Student: How does an antibody grip a helical surface where acids, arginines and small uncharged residues sit close together? The target is small ribosomal subunit protein bS20 from Phycisphaerae.

Target: MALPNNESTKKRVRQTVRRTALNRWRKLRLKTQTQTFESSLRGDDVGEATTQFRRLCRVLDKMSHTPILHRNTAARRKARMHARLKAMQEAAAA

Starting Fv: VH: EVKLLESGGGLVKPGGSLKLSCTASGITFSTAPASWVRQIPEKRLEWVASITKDGNLYYPDSVAGRFTISRDNVRNILYLQMSSLRSEDTALYYCARGSSMDYWGQGTLVTVSS VL: DIVMTQAAFSNPVTLGTSASISCRSTKSVVDSYGDTPLYWYLQKPGQSPQLLIYQGSYRYSGVPNRFSSSGSGTDFTLRISRVEAEDVGVYYCAQSVNNRVTFGGGTKLEIK

The two are predicted to dock like this:
Amino acid sequence: MALPNNESTKKRVRQTVRRTALNRWRKLRLKTQTQTFESSLRGDDVGEATTQFRRLCRVLDKMSHTPILHRNTAARRKARMHARLKAMQEAAAA
Amino acid sequence: EVKLLESGGGLVKPGGSLKLSCTASGITFSTAPASWVRQIPEKRLEWVASITKDGNLYYPDSVAGRFTISRDNVRNILYLQMSSLRSEDTALYYCARGSSMDYWGQGTLVTVSS
Amino acid sequence: DIVMTQAAFSNPVTLGTSASISCRSTKSVVDSYGDTPLYWYLQKPGQSPQLLIYQGSYRYSGVPNRFSSSGSGTDFTLRISRVEAEDVGVYYCAQSVNNRVTFGGGTKLEIK
């Protein structure tokens, strides 16, 4: 492993470490909120599922402005998750 | 078909106690919030208790310390234990289920009178 | 707690026309997550309340699309297009910020 050997190199290493940690946190936040929404779809409380959908959309929008998620992917995920919520709402009415 | 049915209402003197029950079929109380809401005929609705999915309890100041909501997940029954009853507690008591209160029973009448 | 205020009566409406019911709150109906836990219920004569709108603007299953809700913050409106005789009853708004529920006083919809 090459060691940092000047102030410019040490600064770049520190910046890389911070950016990597931030992106890992962003991925975890998105994963956690996605799982929470998916769990709510398995329940029978449409209000809870709707709340978690809106929270997931806010996280997707925030993450689409970062390197971890492209805006087109965020839009597709929102559309798929909305369709799953609608299916749950329709099943509750049936 | 989802049905909620309240029972246990009746006539009680001030200072007395009463325990309401709400049975459910076609839906469970353990997987969503549940609440009790009361109404004097042709008057506004008043929330009186909620229990969250995780078991946290919430009450308005008007009944805090006098009313206790609980549920029996095995029997699928929601309860409201009322004590130190007052004339202003006279109302029709509904049970409601869901974070949006999308299911309601028909109500059980509680009359607090000397 | 957040106080919800409604007028006790709407203007009487002719069948097939539109009605609007207003609800105002003493504080913003937005929780710490950015959600809007605002609800509309209809209580028809002799019946239990029934959910119409939840989470601010979502129509509950089976509710006709002629019902809609708009507004944000402290001012909310339920609109009923093409009012039908079965729409008669008392309309309540409610909020559940921080798991503490308050209802408006109800607005009675009357047909001319």
């Amino acid at each position: 492993m090459a060691l940092p050997n000047n102030e410019s190199t040490k600064k770049r290493v520190r910046q890389t470490v911070r950016r990597t940690a931030l992106n890992r946190w962003r991925k975890l936040r998105l994963k956690t909120q996605t799982q929470t929404f998916e769990s709510s779809l398995r329940g029978d409380d449409v209000g809870e599922a709707t709340t978690q959908f809106r929270r997931l959309c806010r996280v997707l929008d925030k993450m689409s402005h970062t390197p971890i998620l492209h805006r087109n992917t965020a839009a597709r995920r929102k559309a798929r998750m909305h369709a799953r919520l609608k299916a749950m709402q329709e099943a509750a009415a049936a | 078909e989802v049905k909620l049915l309240e029972s246990g209402g009746g006539l009680v003197k001030p200072g007395g106690s009463l325990k309401l029950s709400c049975t459910a079929s076609g839906i469970t109380f353990s997987t969503a919030p549940a609440s009790w809401v009361r109404q004097i005929p042709e008057k506004r609705l008043e929330w009186v208790a909620s229990i969250t999915k995780d078991g946290n309890l919430y009450y308005p100041d008007s009944v805090a310390g006098r009313f206790t909501i609980s549920r029996d997940n095995v029997r699928n029954i929601l309860y409201l234990q009322m004590s130190s009853l007052r004339s202003e507690d006279t109302a029709l008591y509904y049970c409601a289920r869901g974070s949006s209160m999308d299911y309601w029973g028909q109500g059980t009448l509680v009359t607090v009178s000397s | 707690d957040i106080v919800m205020t409604q007028a006790a009566f709407s203007n009487p409406v002719t069948l097939g026309t539109s009605a609007s019911i207003s609800c105002r709150s003493t504080k913003s109906v937005v929780d710490s997550y950015g959600d809007t836990p605002l609800y509309w219920y209809l209580q028809k004569p002799g019946q239990s309340p029934q959910l119409l709108i939840y989470q601010g603007s979502y129509r509950y299953s089976g509710v006709p699309n002629r019902f809609s809700s708009s507004g944000s913050g402290t001012d909310f409106t339920l609109r009923i297009s093409r009012v039908e005789a079965e729409d008669v009853g008392v309309y309540y708004c409610a909020q559940s910020v921080n798991n503490r529920v308050t209802f408006g006083g109800g607005t009675k919809l009357e047909i001319k």

Tutor: It has to meet opposite charges in different places. HC marks the antibody's heavy chain and LC its light chain, each numbered sequentially, and unmarked residues are the target's. Initially, HC faces Asp44 and Asp45, while LC runs from Gly47 to Arg58 and also reaches Gln89 and Ala93. Every structure and binding effect here is computed, not measured.

Student: What do HC Pro33Asn and LC Tyr33Phe do together?

Tutor: They are expected to reduce affinity. LC Phe33 keeps the tyrosine's packing on Arg55 and backbone hydrogen bond to Arg58, while HC Asn33 loses only a faint touch on Asp45. The contacts explain little here.

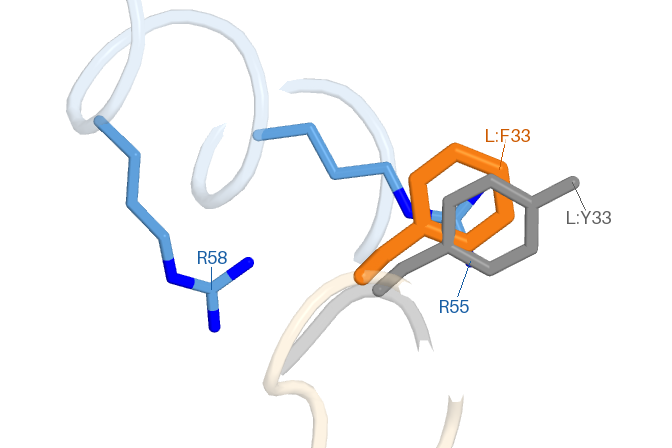
LC Tyr33Phe beside Arg55 and Arg58, with the old side chain gray, the new one orange and target residues blue. In every panel, a dashed line is a polar contact in that particular model; the text goes by what most predictions agree on, which may be fewer bonds.

Student: And LC Asp35Arg with LC Tyr58Phe?

Tutor: Expect a large drop in affinity, with no reliable binding arrangement predicted. LC Asp35 in CDR-L1 forms salt bridges with Arg55 and Arg58, so an arginine there would probably be repelled. The hydroxyl lost from LC Tyr58 cannot be judged separately.

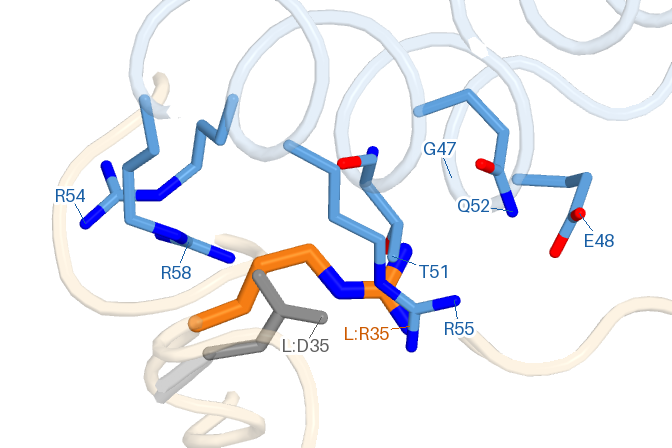
LC Asp35Arg, overlaid on the earlier pose, near Arg54, Arg55 and Arg58.

Student: What about LC Ser57Asp and LC Ser61Val, in CDR-L2?

Tutor: This pair is expected to enhance affinity and becomes the current lead. LC Ser57 has no stable contact, whereas aspartate forms a salt bridge with Arg54. LC Val61 gives up serine's hydrogen bond to the Gln89 backbone but still rests on Ala93. The added charge pair is a plausible cause, though neither mutation is isolated.

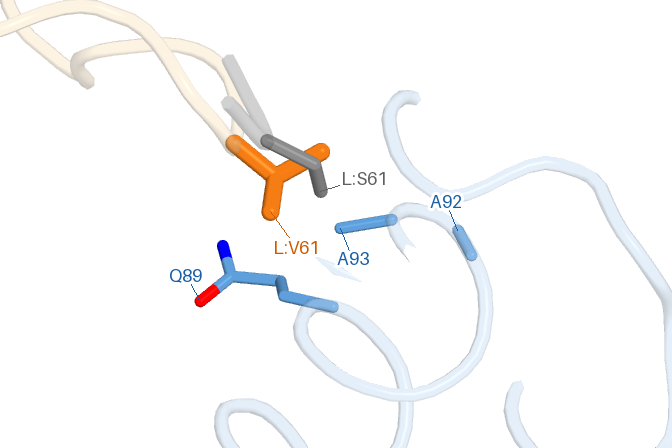
LC Ser61Val with Gln89, Ala92 and Ala93.

Student: How does LC Tyr58Met compare with that lead?

Tutor: Predicted affinity is essentially unchanged, so the lead stays. Methionine lies against Thr50 and Arg54 as tyrosine does, suggesting that a flexible nonpolar chain can stand in for the ring.

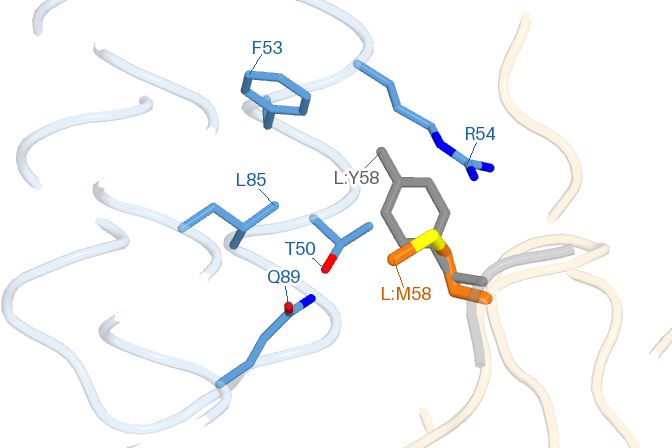
LC Tyr58Met near Thr50, Phe53 and Arg54.

Student: Suppose we combine LC Asp35Lys and LC Val61Ile.

Tutor: Affinity is expected to fall sharply, and the complex has no dependable model. Isoleucine adds just one carbon beside Ala93, but lysine reverses the charge facing Arg55 and Arg58, making it the likelier cause.

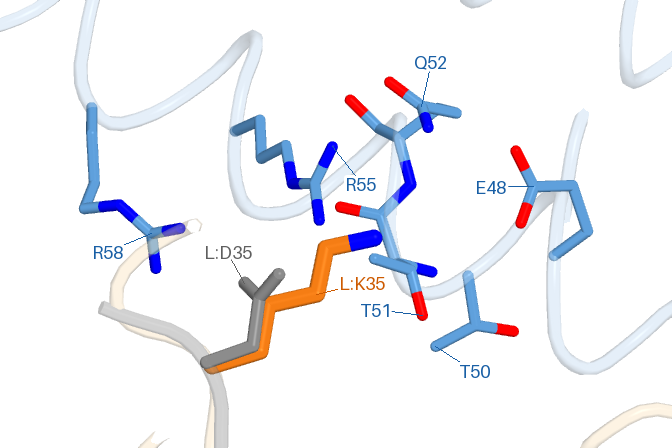
LC Asp35Lys, overlaid on the earlier pose, near Arg55 and Arg58.

Student: HC Ser99Gly with LC Asp35Tyr?

Tutor: They are expected to reduce affinity greatly, leaving the placement uncertain. Glycine lacks the hydroxyl of HC Ser99, a CDR-H3 residue that hydrogen-bonds to Asp45 and the Glu48 backbone. Tyrosine cannot replace LC Asp35's salt bridges, so both chains probably lose an anchor.

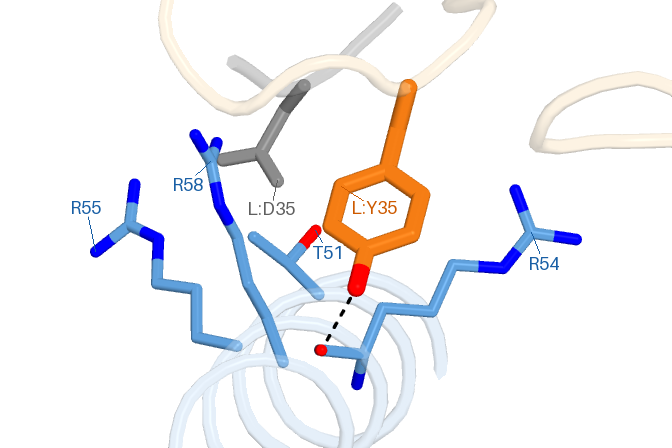
LC Asp35Tyr with Thr51, Arg54, Arg55 and Arg58.

Student: What follows from HC Arg97His and LC Asp57Phe?

Tutor: Lower expected affinity. HC Arg97 makes a salt bridge with Asp44 and hydrogen-bonds to its backbone; the shorter, mostly neutral histidine only grazes it. LC Phe57 loses the bridge to Arg54, and LC Gln55 loses its bond to that arginine. New packing of LC Val61 on Ala92 apparently cannot compensate.

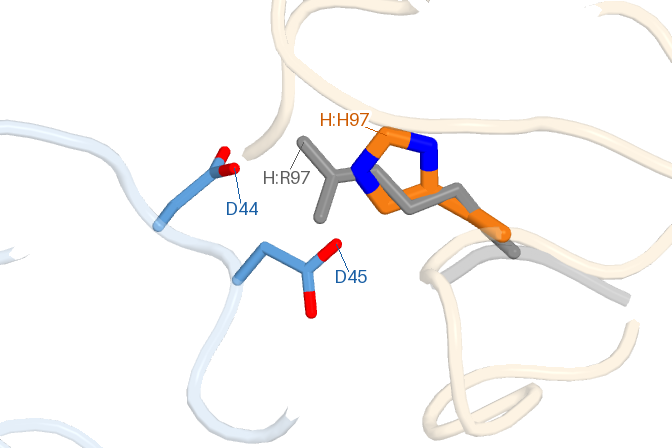
HC Arg97His beside Asp44 and Asp45.

Student: And HC Arg97Tyr alone?

Tutor: It is expected to reduce affinity. Tyrosine leans on Asp44 but makes neither the salt bridge nor the backbone bond. Filling the space seems a poor substitute for arginine's charge and hydrogen-bond donors.

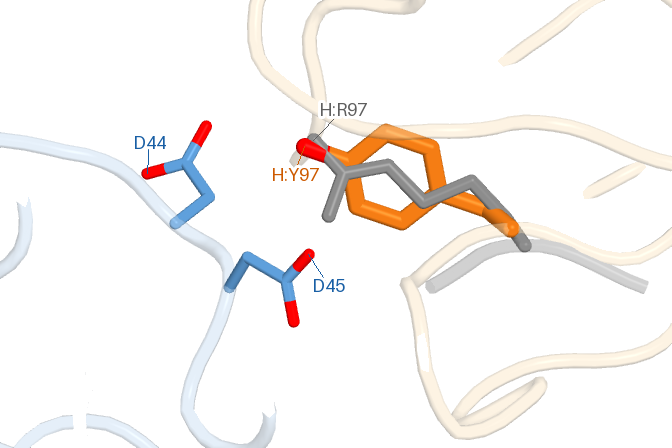
HC Arg97Tyr beside Asp44 and Asp45.

Student: How about HC Ser99Ala with LC Val61Phe?

Tutor: A steep loss of affinity is predicted. HC Ala99 keeps its backbone bond to Asp45, but the side-chain bond goes, and it merely packs against Glu48. LC Phe61 still meets Ala93. The missing hydroxyl probably matters, though the bulky ring may contribute.

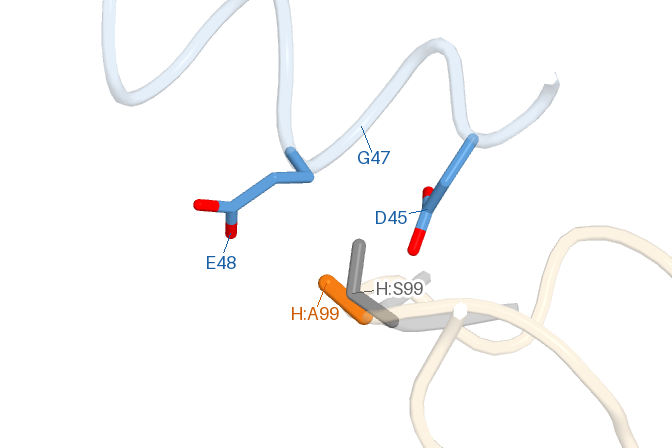
HC Ser99Ala with Asp45, Gly47 and Glu48.

Student: What does HC Ser99Gly do by itself?

Tutor: Affinity is expected to decline. The hydrogen bonds to Asp45 and Glu48 give way to a slight touch on Asp45. The loss is milder than alongside LC Asp35Tyr, which suggests that tyrosine carries its own cost.

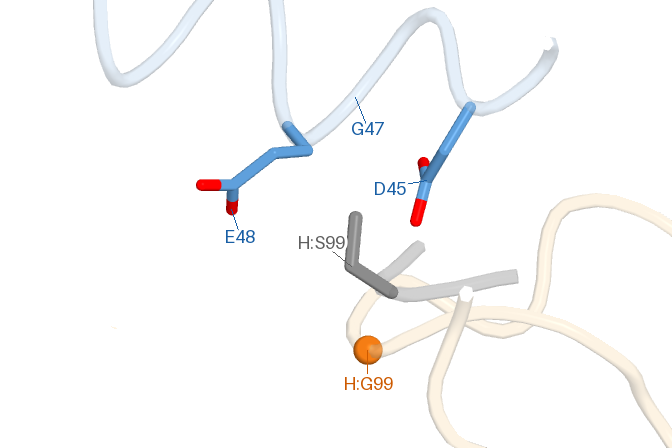
HC Ser99Gly with Asp45, Gly47 and Glu48.

Student: Consider HC Arg97Ala with LC Asp57Asn.

Tutor: That mutant is expected to reduce affinity severely. Alanine no longer reaches Asp44, and neutral asparagine only brushes Arg54, so both salt bridges vanish. HC Thr31 also loses its hydrogen bond to Asp44, and LC Asp35 its packing on Arg55. HC Ile27 settles against Asp44 and HC Ser99 against Glu48, apparently to little benefit.

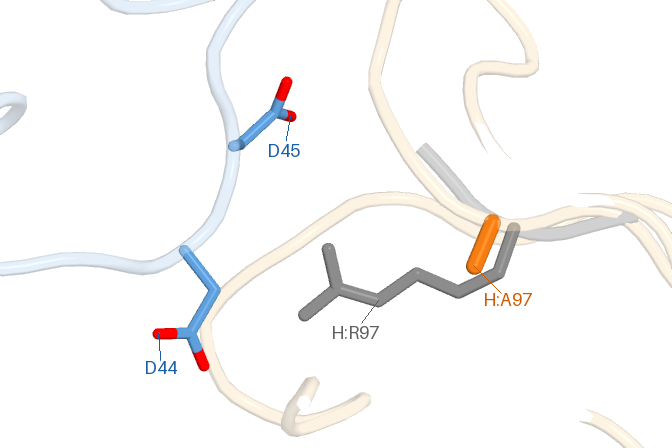
HC Arg97Ala beside Asp44 and Asp45.

Student: And HC Ser100Lys with LC Val61Asp?

Tutor: Expected affinity drops heavily, with no trustworthy arrangement. HC Ser100 sits just at Gly47, where a long lysine may not fit, and aspartate puts charge where LC Val61 meets nonpolar Ala93. Either could be responsible.

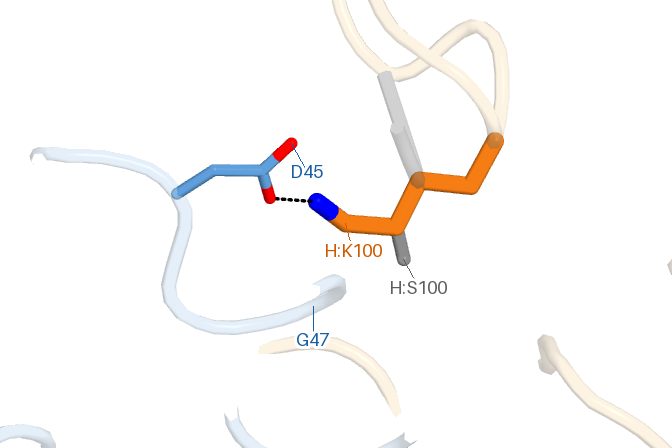
HC Ser100Lys near Asp45 and Gly47.

Student: What happens with LC Asp35Thr and LC Tyr58Lys?

Tutor: They are expected to reduce affinity. Threonine packs against Arg54 and Arg55 but forms no salt bridges. Lysine trades tyrosine's packing for glancing contact with Thr50, Arg54 and Gln89, and adds positive charge near an arginine. LC Gln55 gains packing on Thr51, while HC Arg97 loses its bond to the Asp44 backbone.

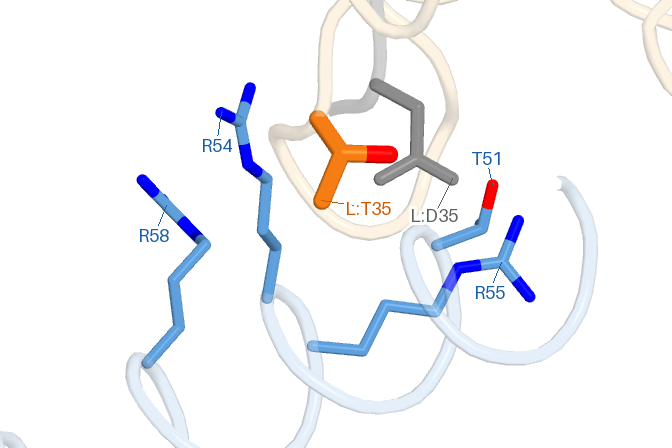
LC Asp35Thr with Thr51, Arg54, Arg55 and Arg58.

Student: What about LC Leu38Phe, in CDR-L1?

Tutor: It is expected to enhance affinity, and this mutant becomes the current lead. Neither leucine nor phenylalanine keeps a contact with the target, yet LC Tyr58 gains a hydrogen bond to His82. The larger ring may act indirectly, by adjusting the neighboring loop.

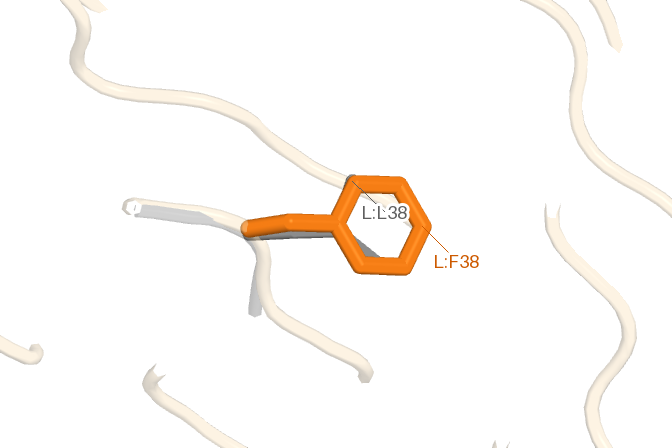
LC Leu38Phe, with no target residue near enough to draw.

Student: How do HC Gly98Ser and HC Tyr103Lys fare?

Tutor: Much weaker binding is predicted. Serine skims Asp45 as glycine does, lysine loses tyrosine's light touch on Ala92, and the bond from LC Tyr58 to His82 disappears. These changes seem small for such a loss; CDR-H3's shape may be disturbed.

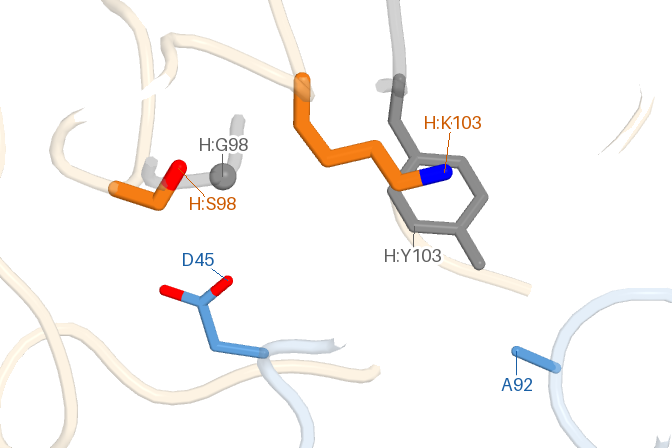
HC Gly98Ser and HC Tyr103Lys with Asp45 and Ala92.

Student: And LC Gly34Leu with LC Tyr54Glu?

Tutor: These are expected to reduce affinity drastically, and no credible pose emerges. Leucine may crowd the turn beside Arg58. Framework residue LC Tyr54 covers Gly47 and Thr50 and hydrogen-bonds to Thr50 and Gln89, so glutamate might bury an unpaired charge. Their effects cannot be separated.

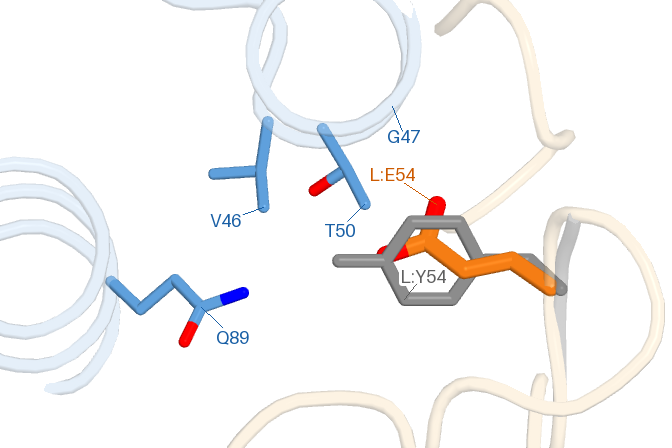
LC Tyr54Glu, overlaid on the earlier pose, near Gly47, Thr50 and Gln89.

Student: What does LC Asp35Lys do alone?

Tutor: It is expected to reduce affinity sharply, again without a reliable complex. This mutation is therefore sufficient for a large loss, consistent with replacing attraction to Arg55 and Arg58 by repulsion.

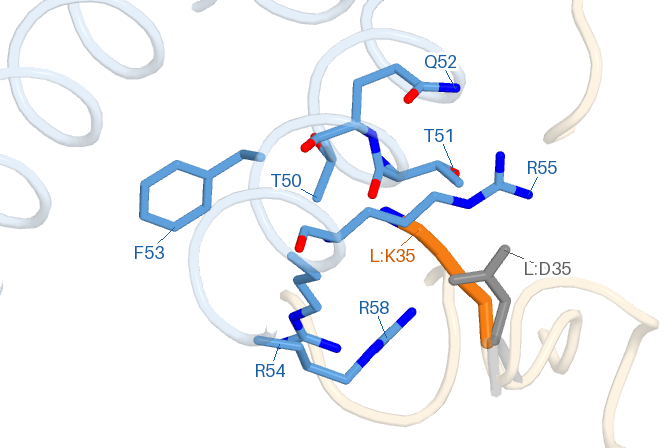
LC Asp35Lys, overlaid on the earlier pose, near Arg54, Arg55 and Arg58.

Student: And LC Tyr33Ile with LC Tyr54Gly?

Tutor: The pair is expected to enhance affinity and becomes the current lead. Isoleucine only grazes Arg55 and Arg58, glycine gives up all of LC Tyr54's contacts, and LC Val61 leaves Ala93. However, hydrogen bonds form from HC Tyr103 to the Ala92 backbone, from LC Gln55 to the Gly47 backbone, and from the LC Gly34 backbone to Arg58. Removing bulk may let the surfaces settle together, though neither mutation can be credited alone.

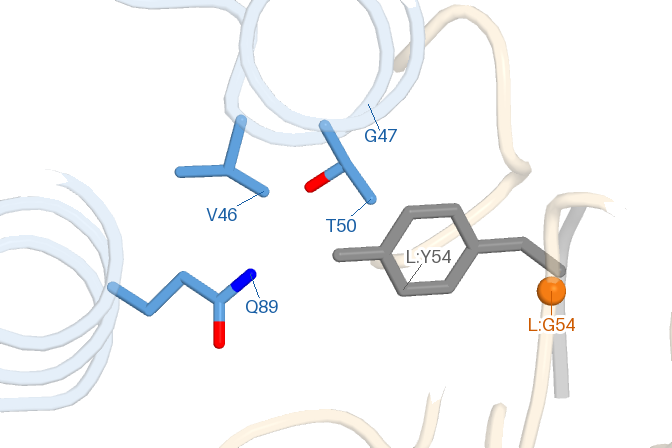
LC Tyr54Gly with Val46, Gly47, Thr50 and Gln89.

Student: Which design is best overall?

Tutor: That last mutant, carrying LC Tyr33Ile, Leu38Phe, Tyr54Gly, Ser57Asp and Ser61Val. Its predicted affinity is far above the start's, and its interface is modelled with confidence.

Final Fv: VH: EVKLLESGGGLVKPGGSLKLSCTASGITFSTAPASWVRQIPEKRLEWVASITKDGNLYYPDSVAGRFTISRDNVRNILYLQMSSLRSEDTALYYCARGSSMDYWGQGTLVTVSS VL: DIVMTQAAFSNPVTLGTSASISCRSTKSVVDSIGDTPFYWYLQKPGQSPQLLIGQGDYRYVGVPNRFSSSGSGTDFTLRISRVEAEDVGVYYCAQSVNNRVTFGGGTKLEIK

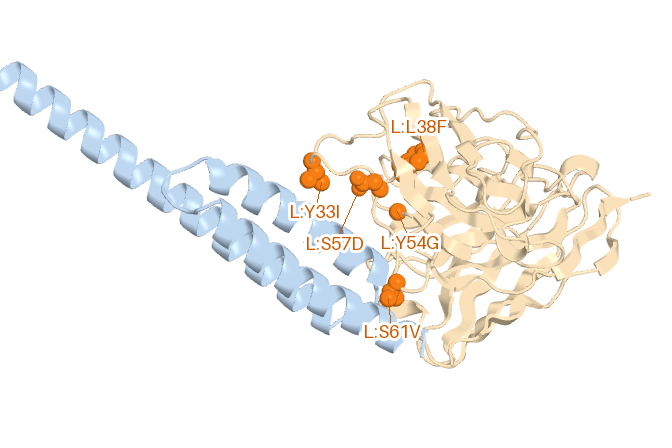
The final complex, with the target pale blue, the binder pale orange and side chains that differ from the start as orange spheres.

Student: So what does this target want from a binder?

Tutor: The predictions favor matched charges: HC Arg97 against Asp44, LC Asp35 against Arg55 and Arg58, and probably LC Asp57 against Arg54. At Asp45 and Glu48, they favor the small hydroxyl side chain of HC Ser99.

Between the charges, they favor uncharged packing and hydrogen bonds. LC Gln55 meets Gly47 and Thr51, and LC Val61 lies against Gln89 and Glu90. LC Tyr58 spans Thr50, Phe53, His82 and Leu85, although methionine serves comparably in an earlier lead. Phenylalanine at LC 38 helps without steady contact, as does the pairing of smaller residues at LC 33 and 54.

They argue against positive charge at LC 35, removing the salt bridges, and dropping the hydroxyl at HC 99. New charges at HC 100 or 103, or LC 54, 58 or 61, also look risky, though each appears only alongside another mutation.